# Designing a minibinder for a Cytophagales receiver domain

The surface this binder covers is the exposed face of a helix near the target's N-terminus, together with neighbouring loops and the start of a helix near its C-terminus. The target is a response regulator receiver domain-containing protein from Cytophagales.

Target sequence: MDPLKILLVEDDQDDVELMEDVLREKGVHFTLDVIKQGDKVISFLKMGKNFPNVILLDLNIPKLHGRDVLARLKADDDLRHIPVVILTTSSTPAEKEYCLKAGAHQFLTKPTTVDGFDSSIRTILAVATKPT

Starting minibinder, 79 residues: QLTLDERIAQMSALLDEAKRKNAGDPAALQEIFELRLERRSVRNALKELIEGGNGTEAAKQEQIRKQRSVVARLRRLIQ

Predicted complex (target, then binder):
């Protein structure tokens, strides 16, 4: 019985706790690793032996912007297979287009309602359980 | 008079305590989840009003009223 491995790249503790609470409420069997600085993502992944099933990546994080984290993940031959879901507070259509072109599997705006979280979690779980 | 940071810290401490006290109560946990969303909304609105430099006193007081409502609801869950 292996839990779903989720890497959340997010510096806002409220958003971390909201995500953890929804996953637990949905009865998901998961582990959640949290990284709060963009420049630590690659080293974290290379030190571990088991890759996450999905990376949830906020764009507005310190040290290295999430857009640049995404680019580094998809340029790395060992890491580019890991699906990345962007989950961020707001964006322009141009920023969404950039992230999808750079290889993000999905681009989601952080929900502001319970129903919005239900929809986002379905998308995240679908990505995490159908590895490419 | 509480600063923005103190108001956010107050809500955060109460959210953590309410979650601990209500760990086995699905209805209370649902309300706590909604209150965490409201805290995020209040924090973001107050930051925008302060950082934007164009926030009115009325707009700031509306968000402070919301913060006080969040606090009151959390205190009831802790009792």
């Amino acid at each position: 019985m292996d839990p779903l491995k989720i890497l959340l790249v997010e510096d806002d503790q409220d958003d971390v706790e909201l995500m953890e609470d929804v996953l637990r409420e949905k009865g998901v069997h998961f582990t959640l690793d949290v990284i709060k600085q963009g420049d630590k993502v690659i080293s974290f992944l290379k030190m571990g032996k088991n890759f996450p099933n999905v990376i949830l990546l906020d764009l507005n994080i310190p040290k290295l912007h999430g857009r640049d984290v995404l680019a580094r993940l998809k340029a790395d031959d060992d890491l580019r297979h890991i699906p990345v879901v962007i989950l961020t507070t707001s964006s322009t259509p141009a920023e969404k287009e950039y992230c999808l072109k750079a290889g993000a599997h999905q681009f989601l705006t952080k929900p502001t309602t319970v129903d919005g979280f239900d929809s986002s979690i379905r998308t995240i779980l679908a990505v995490a359980t159908k590895p490419t | 008079q509480l600063t923005l940071d103190e108001r956010i810290a107050q809500m955060s401490a109460l959210l953590d305590e309410a979650k601990r006290k209500n760990a086995g109560d699905p209805a209370a946990l649902q309300e706590i989840f909604e209150l965490r969303l409201e805290r995020r909304s209040v924090r973001n609105a107050l930051k925008e009003l302060i950082e934007g430099g164009n926030g009115t006193e009325a707009a700031k007081q509306e968000q402070i009223r919301k913060q006080r409502s969040v606090v009151a609801r959390l205190r009831r869950l802790i009792q």

All structures and binding outcomes here are computed, with no measured affinity behind them. Each step mutates the working design, meaning the best one so far. Residues belong to the binder unless marked as the target's.

## The binder's second helix

Step 1 is R43D, in helix 2, and it ranks worse than the start. A long, positive side chain becomes short and negative, which may suit this acidic target helix poorly. Neither design has a reliably modelled pose, so that is only an inference from chemistry.

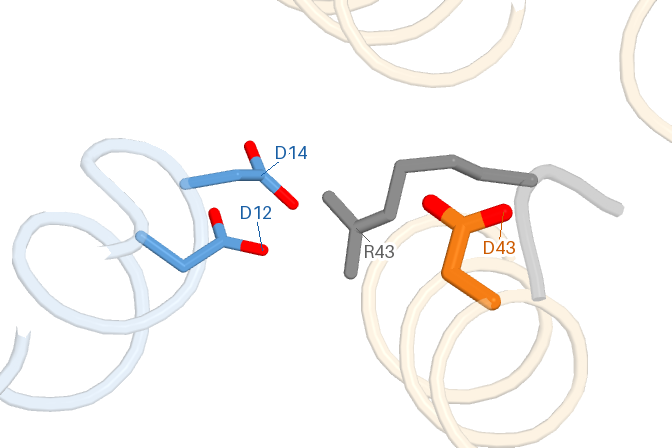
R43D with target D12 and D14; in close-ups the old side chain is gray, the new one orange and target residues blue. Only one of the repeated predictions is pictured each time, with dashes for its possible hydrogen bonds; only those that persist from model to model count as bonds in the text.

Step 2 combines F33S, R40N and R43Q on the same helix, and computed binding goes down. An aromatic ring and two positive charges give way to neutral polar groups. The binder's placement is still uncertain, so no contact explains the drop.

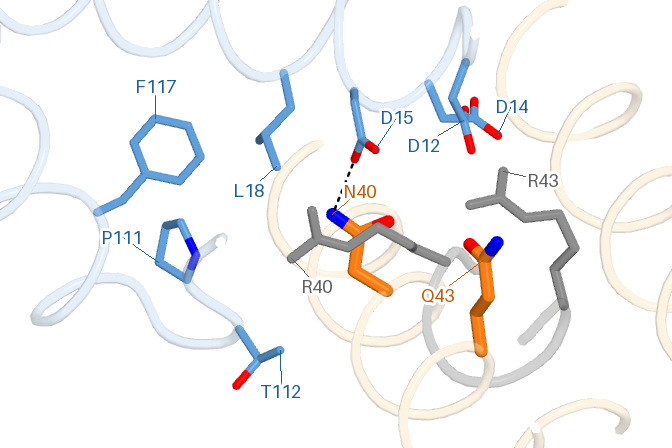
R40N and R43Q with target D12, D14, D15 and P111.

Step 3, R36T, gives a poorer predicted binder, again without a dependable pose. Threonine removes a charge and is less comfortable in a helix than arginine, and either could contribute. The start remains the working design.

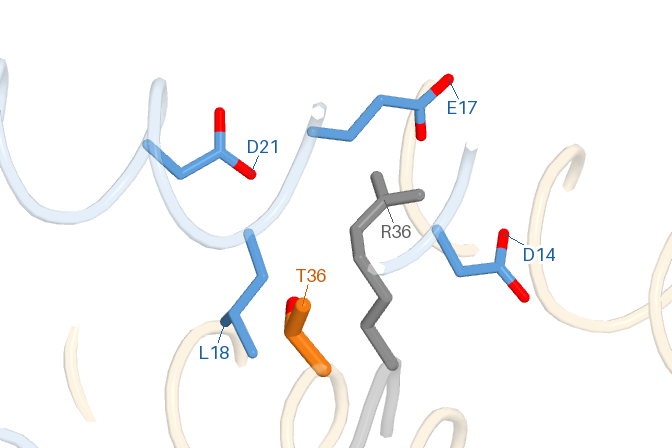
R36T with target D14, E17, L18 and D21.

Step 4, F33I, ranks far better and becomes the working design. The model now settles on a pose, with I33 resting against target D21, V22 and E25. The smaller hydrophobic side chain may be easier to seat in this particular sequence, but without a trustworthy earlier pose the contacts cannot establish why.

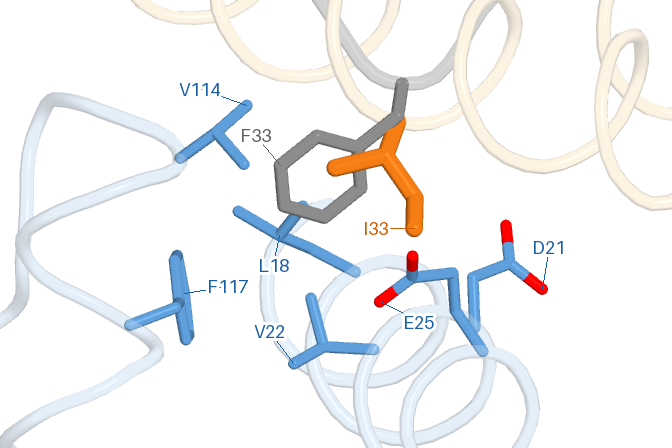
F33I with target L18, D21, V22 and E25.

## The target's helix face and neighbouring loops

In step 5, L29F, L37F and R40K together send computed binding sharply down. F29 trades target R24 for V22. L37 sits among target L18, T112, T113, V114 and F117, whereas F37 loses V114 and reaches P111. K40 keeps the salt bridge to target D15, but loses arginine's hydrogen bond to the P111 backbone and lies near the target's positive K110. Crowding and repulsion are both plausible, though no mutation is isolated.

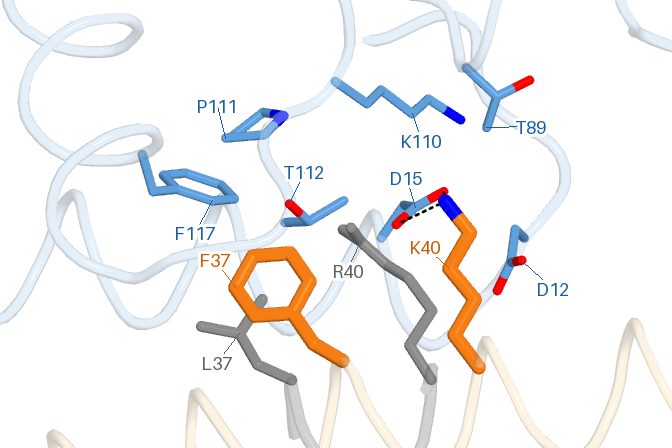
L37F and R40K with target D15, K110, P111 and F117.

Step 6 makes E34D, R36K and R39Y, and ranks far worse. Position 34 only grazes target V114 either way. R36 forms salt bridges with target E17 and D21, while K36 keeps only the latter. Y39 replaces a salt bridge to target D14 with a hydrogen bond. Reduced charge pairing along the target helix probably contributes.

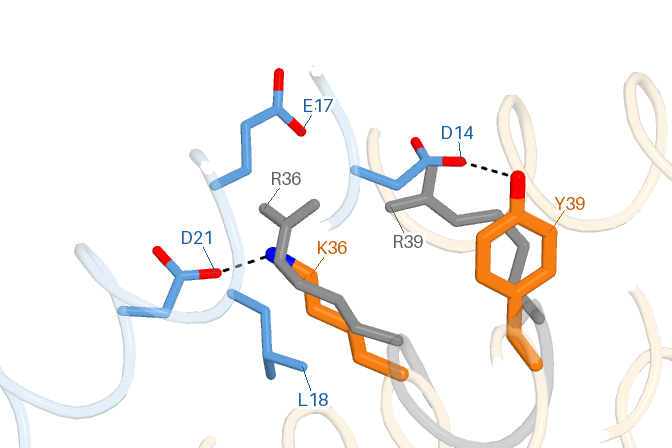
R36K and R39Y with target D14, E17, L18 and D21.

Step 7, with L29R, E34Q and L37Y, is predicted to be very harmful. R29 gains a salt bridge to target E25 at the expense of leucine's packing against D21, R24 and E25. Q34 stays marginal. Y37 keeps leucine's neighbours and adds target P111, while R40 ends up near target K110. As in step 5, a ring at 37 may disturb the fit along this loop.

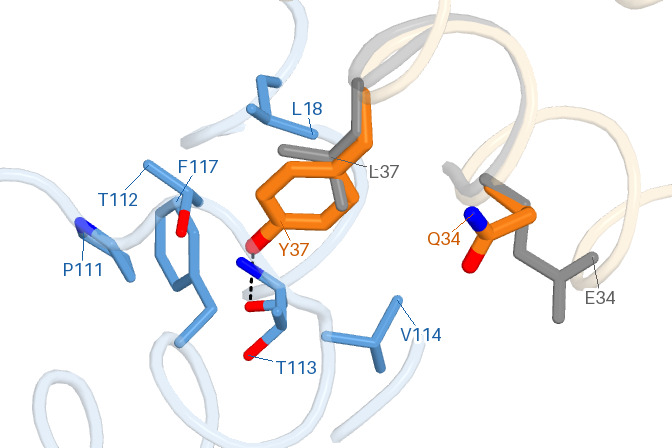
L37Y and E34Q with target L18, P111, V114 and F117.

Step 8 is R43K, which is predicted to be harmless, ranking about level with the working design. Arginine pairs with target D12 and D14, and lysine with D12 alone. Keeping a positive charge seems to be enough here, but with no clear gain R43 stays.

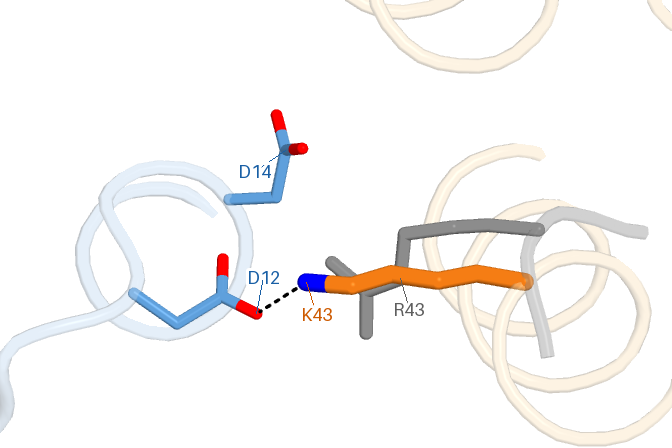
R43K with target D12 and D14.

Step 9 puts Q10E and K19M in helix 1 and L29P in helix 2, giving a much poorer predicted binder. Position 10 has no consistent contact before or after. K19 makes salt bridges to target E20 and D21, whereas M19 merely brushes D21. P29 retains packing only against target E25 and, lacking a backbone NH, may also unsettle its helix.

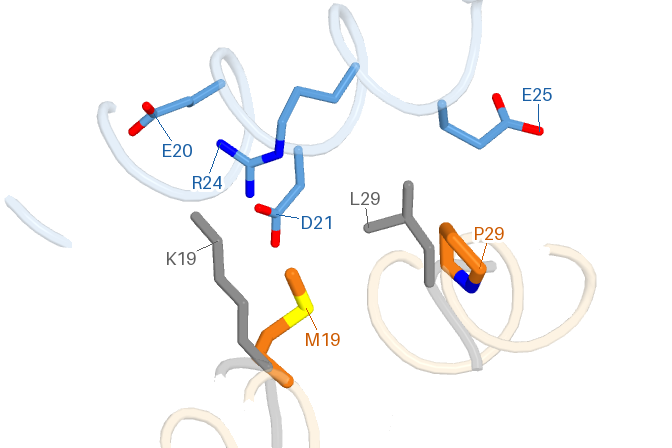
L29P and K19M with target E20, D21, R24 and E25.

With K19R, R36M and R39Q in step 10, computed binding goes down. R19 adds a salt bridge to target E17. However, M36 only lies against target E17 and L18, without arginine's ion pairs, and Q39 scarcely reaches target D14. The extra pairing from helix 1 apparently cannot cover the losses on helix 2.

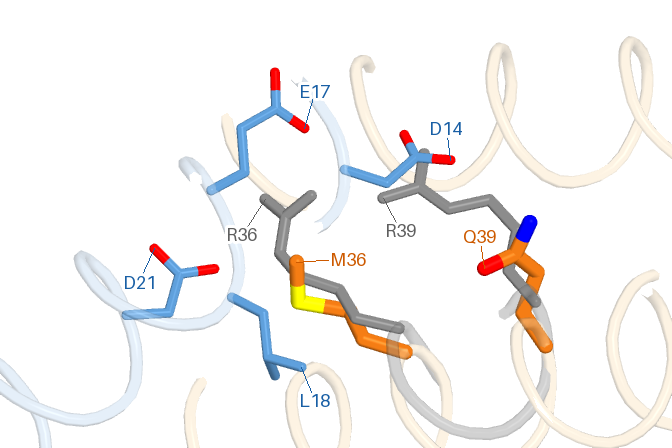
R36M and R39Q with target D14, E17, L18 and D21.

Step 11 brings E34F, R36Y and R43I, and ranks far worse. The replaced arginines supply salt bridges to target D12, D14, E17 and D21, which these uncharged side chains cannot form. That is a likely cause, although the new pose is too uncertain to inspect.

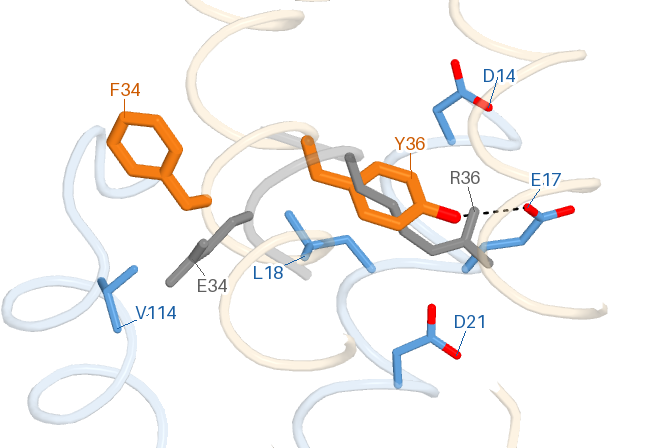
R36Y and E34F with target E17, L18, D21 and V114.

Step 12, R39W alone, ranks worse. Tryptophan donates a hydrogen bond to target D14, where arginine offers both packing and a salt bridge. K19 picks up a salt bridge to target E17, seemingly too little to compensate. The working design still carries only F33I.

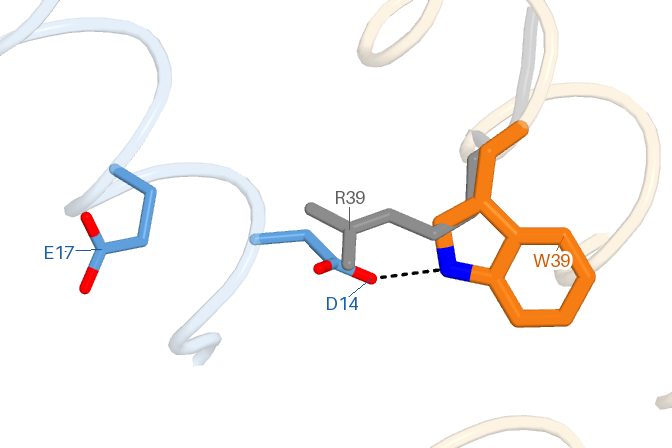
R39W with target D14 and E17.

## Along and between the target's two helices

Step 13 combines I33F, R39W and R43K, and computed binding goes up by a large margin. All three enter the working design. Where I33 lies along one target helix at D21, V22 and E25, F33 spans both, touching L18, D21, V22, V114 and F117. W39 hydrogen-bonds to target D14 in place of the salt bridge, and K43 keeps the pairing with target D12 and D14. Elsewhere, R36 gains a salt bridge to target D14, and K19 switches from target E20 to E17.

Burying a ring among hydrophobic side chains is an attractive explanation, but F33 is also present in the start, which ranks far lower. Beside I33, R39W alone is predicted to be harmful and R43K alone neutral. The benefit therefore appears to depend on the combination, perhaps because one or both of those mutations let the ring seat properly.

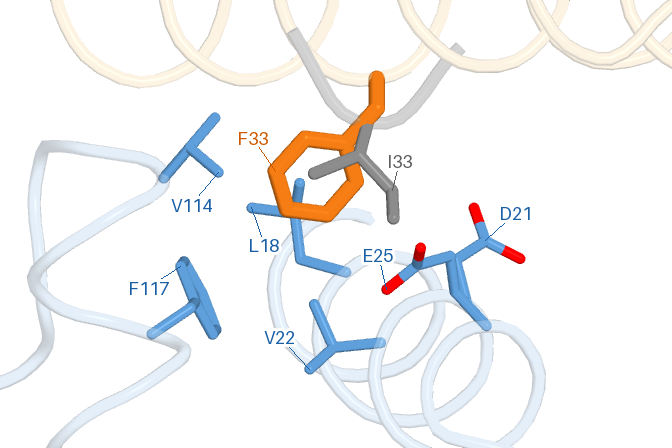
I33F with target L18, D21, V22, V114 and F117.

Step 14 introduces R36W, W39N and K43H, and is predicted to be strongly harmful. No reliable pose remains. Tryptophan and a mostly neutral histidine are unlikely to replace the ion pairs of R36 and K43 around target D12 and D14, and asparagine has less reach than W39. Their separate effects are unknown.

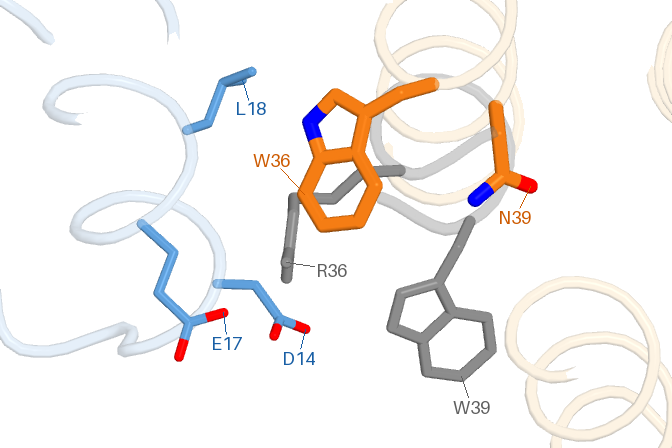
R36W and W39N with target D14, E17 and L18.

Step 15, with K19M, L37V and R40E, yields a far poorer predicted binder that the model cannot place with confidence. Methionine cannot keep the salt bridges to target E17 and D21, and valine offers less bulk toward target L18 and F117. In the working design's pose, E40 would also face target D15, presumably turning attraction into repulsion.

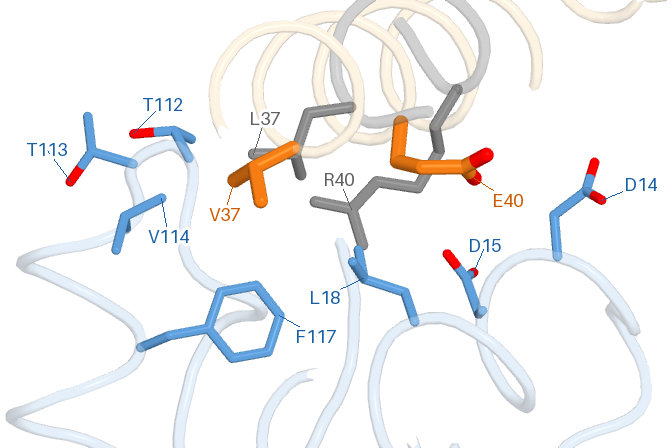
L37V and R40E with target D15, L18, T112 and F117.

Step 16 makes R36Q, R40V and K43A, and ranks far worse. The binder adopts a different pose, with Q36 hydrogen-bonded to the backbone of target H81, V40 against target F51 and N53, and A43 also against F51. Removing the partners of target D12, D14 and D15 probably removes much of what holds helix 2 at its previous site.

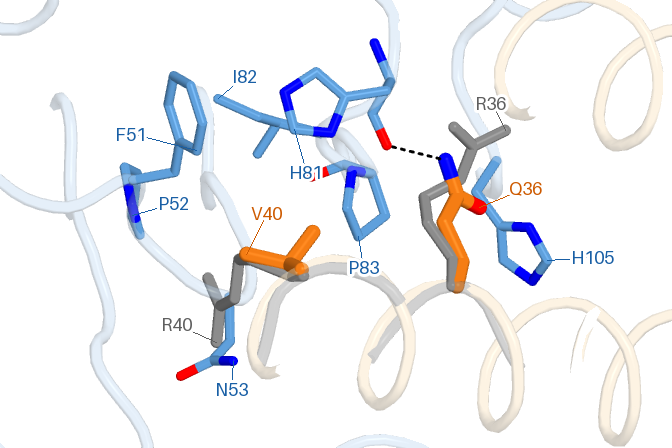
R40V and R36Q with target F51, N53, H81 and P83, the old binder laid onto the new pose.

In step 17, F33Q alone takes computed binding steeply down. Glutamine makes a hydrogen bond to target E25 but gives up the ring's packing against target L18, D21, V22, V114 and F117. This isolates position 33 and suggests that, in this background, a polar contact at the edge is a poor substitute for covering the hydrophobic patch.

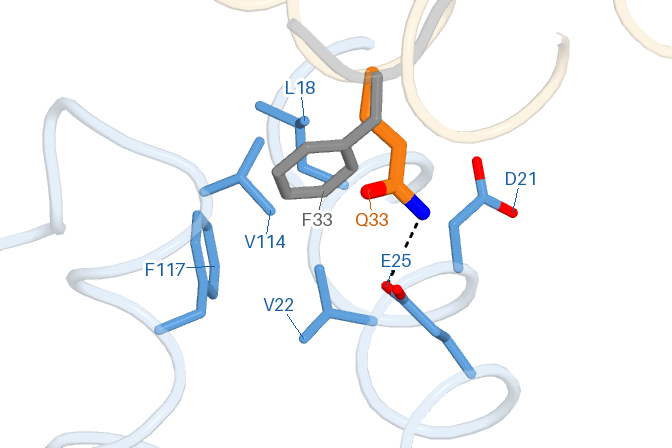
F33Q with target L18, V22, E25, V114 and F117.

## The interface as a whole

The best design is the one from step 13, which ranks far better than the start and has a confidently predicted interface. Because position 33 returns to phenylalanine, its only net mutations are R39W and R43K.

Final sequence: QLTLDERIAQMSALLDEAKRKNAGDPAALQEIFELRLEWRSVKNALKELIEGGNGTEAAKQEQIRKQRSVVARLRRLIQ

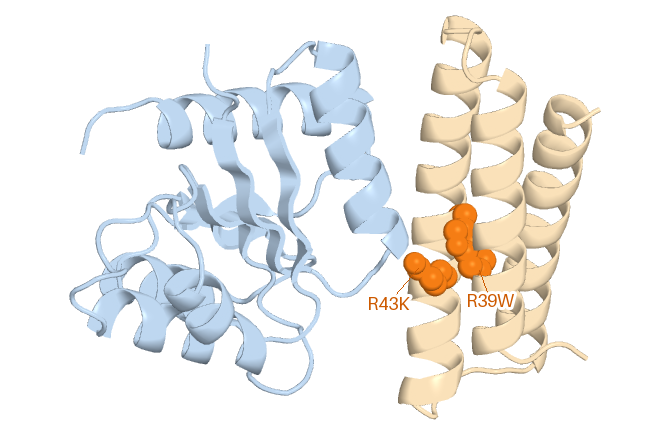
The whole final complex, with the target pale blue, the binder pale orange and side chains that differ from the start as orange spheres.

The predictions favor a helix that presents hydrophobic side chains next to a run of positive ones. F33 and L37 cover the patch around target L18 and F117, with E34 against target V114. Position 33 does best as phenylalanine alongside W39 and K43, although isoleucine ranks far better alongside the original arginines. Leucine is the safest choice at 37, but its replacements are only tested with other mutations.

For the target's acidic residues, the favored partners are K19 for target E17 and D21, R36 for D14, R40 for D15 and the P111 backbone, and lysine or arginine at 43 for D12 and D14. W39 hydrogen-bonds to target D14 and is favored only in combination. The predictions argue against neutralizing or reversing the charges at 36, 40 and 43, and against a polar residue at 33. More tentatively, they also disfavor methionine at 19, proline at 29 and aromatic rings at 37.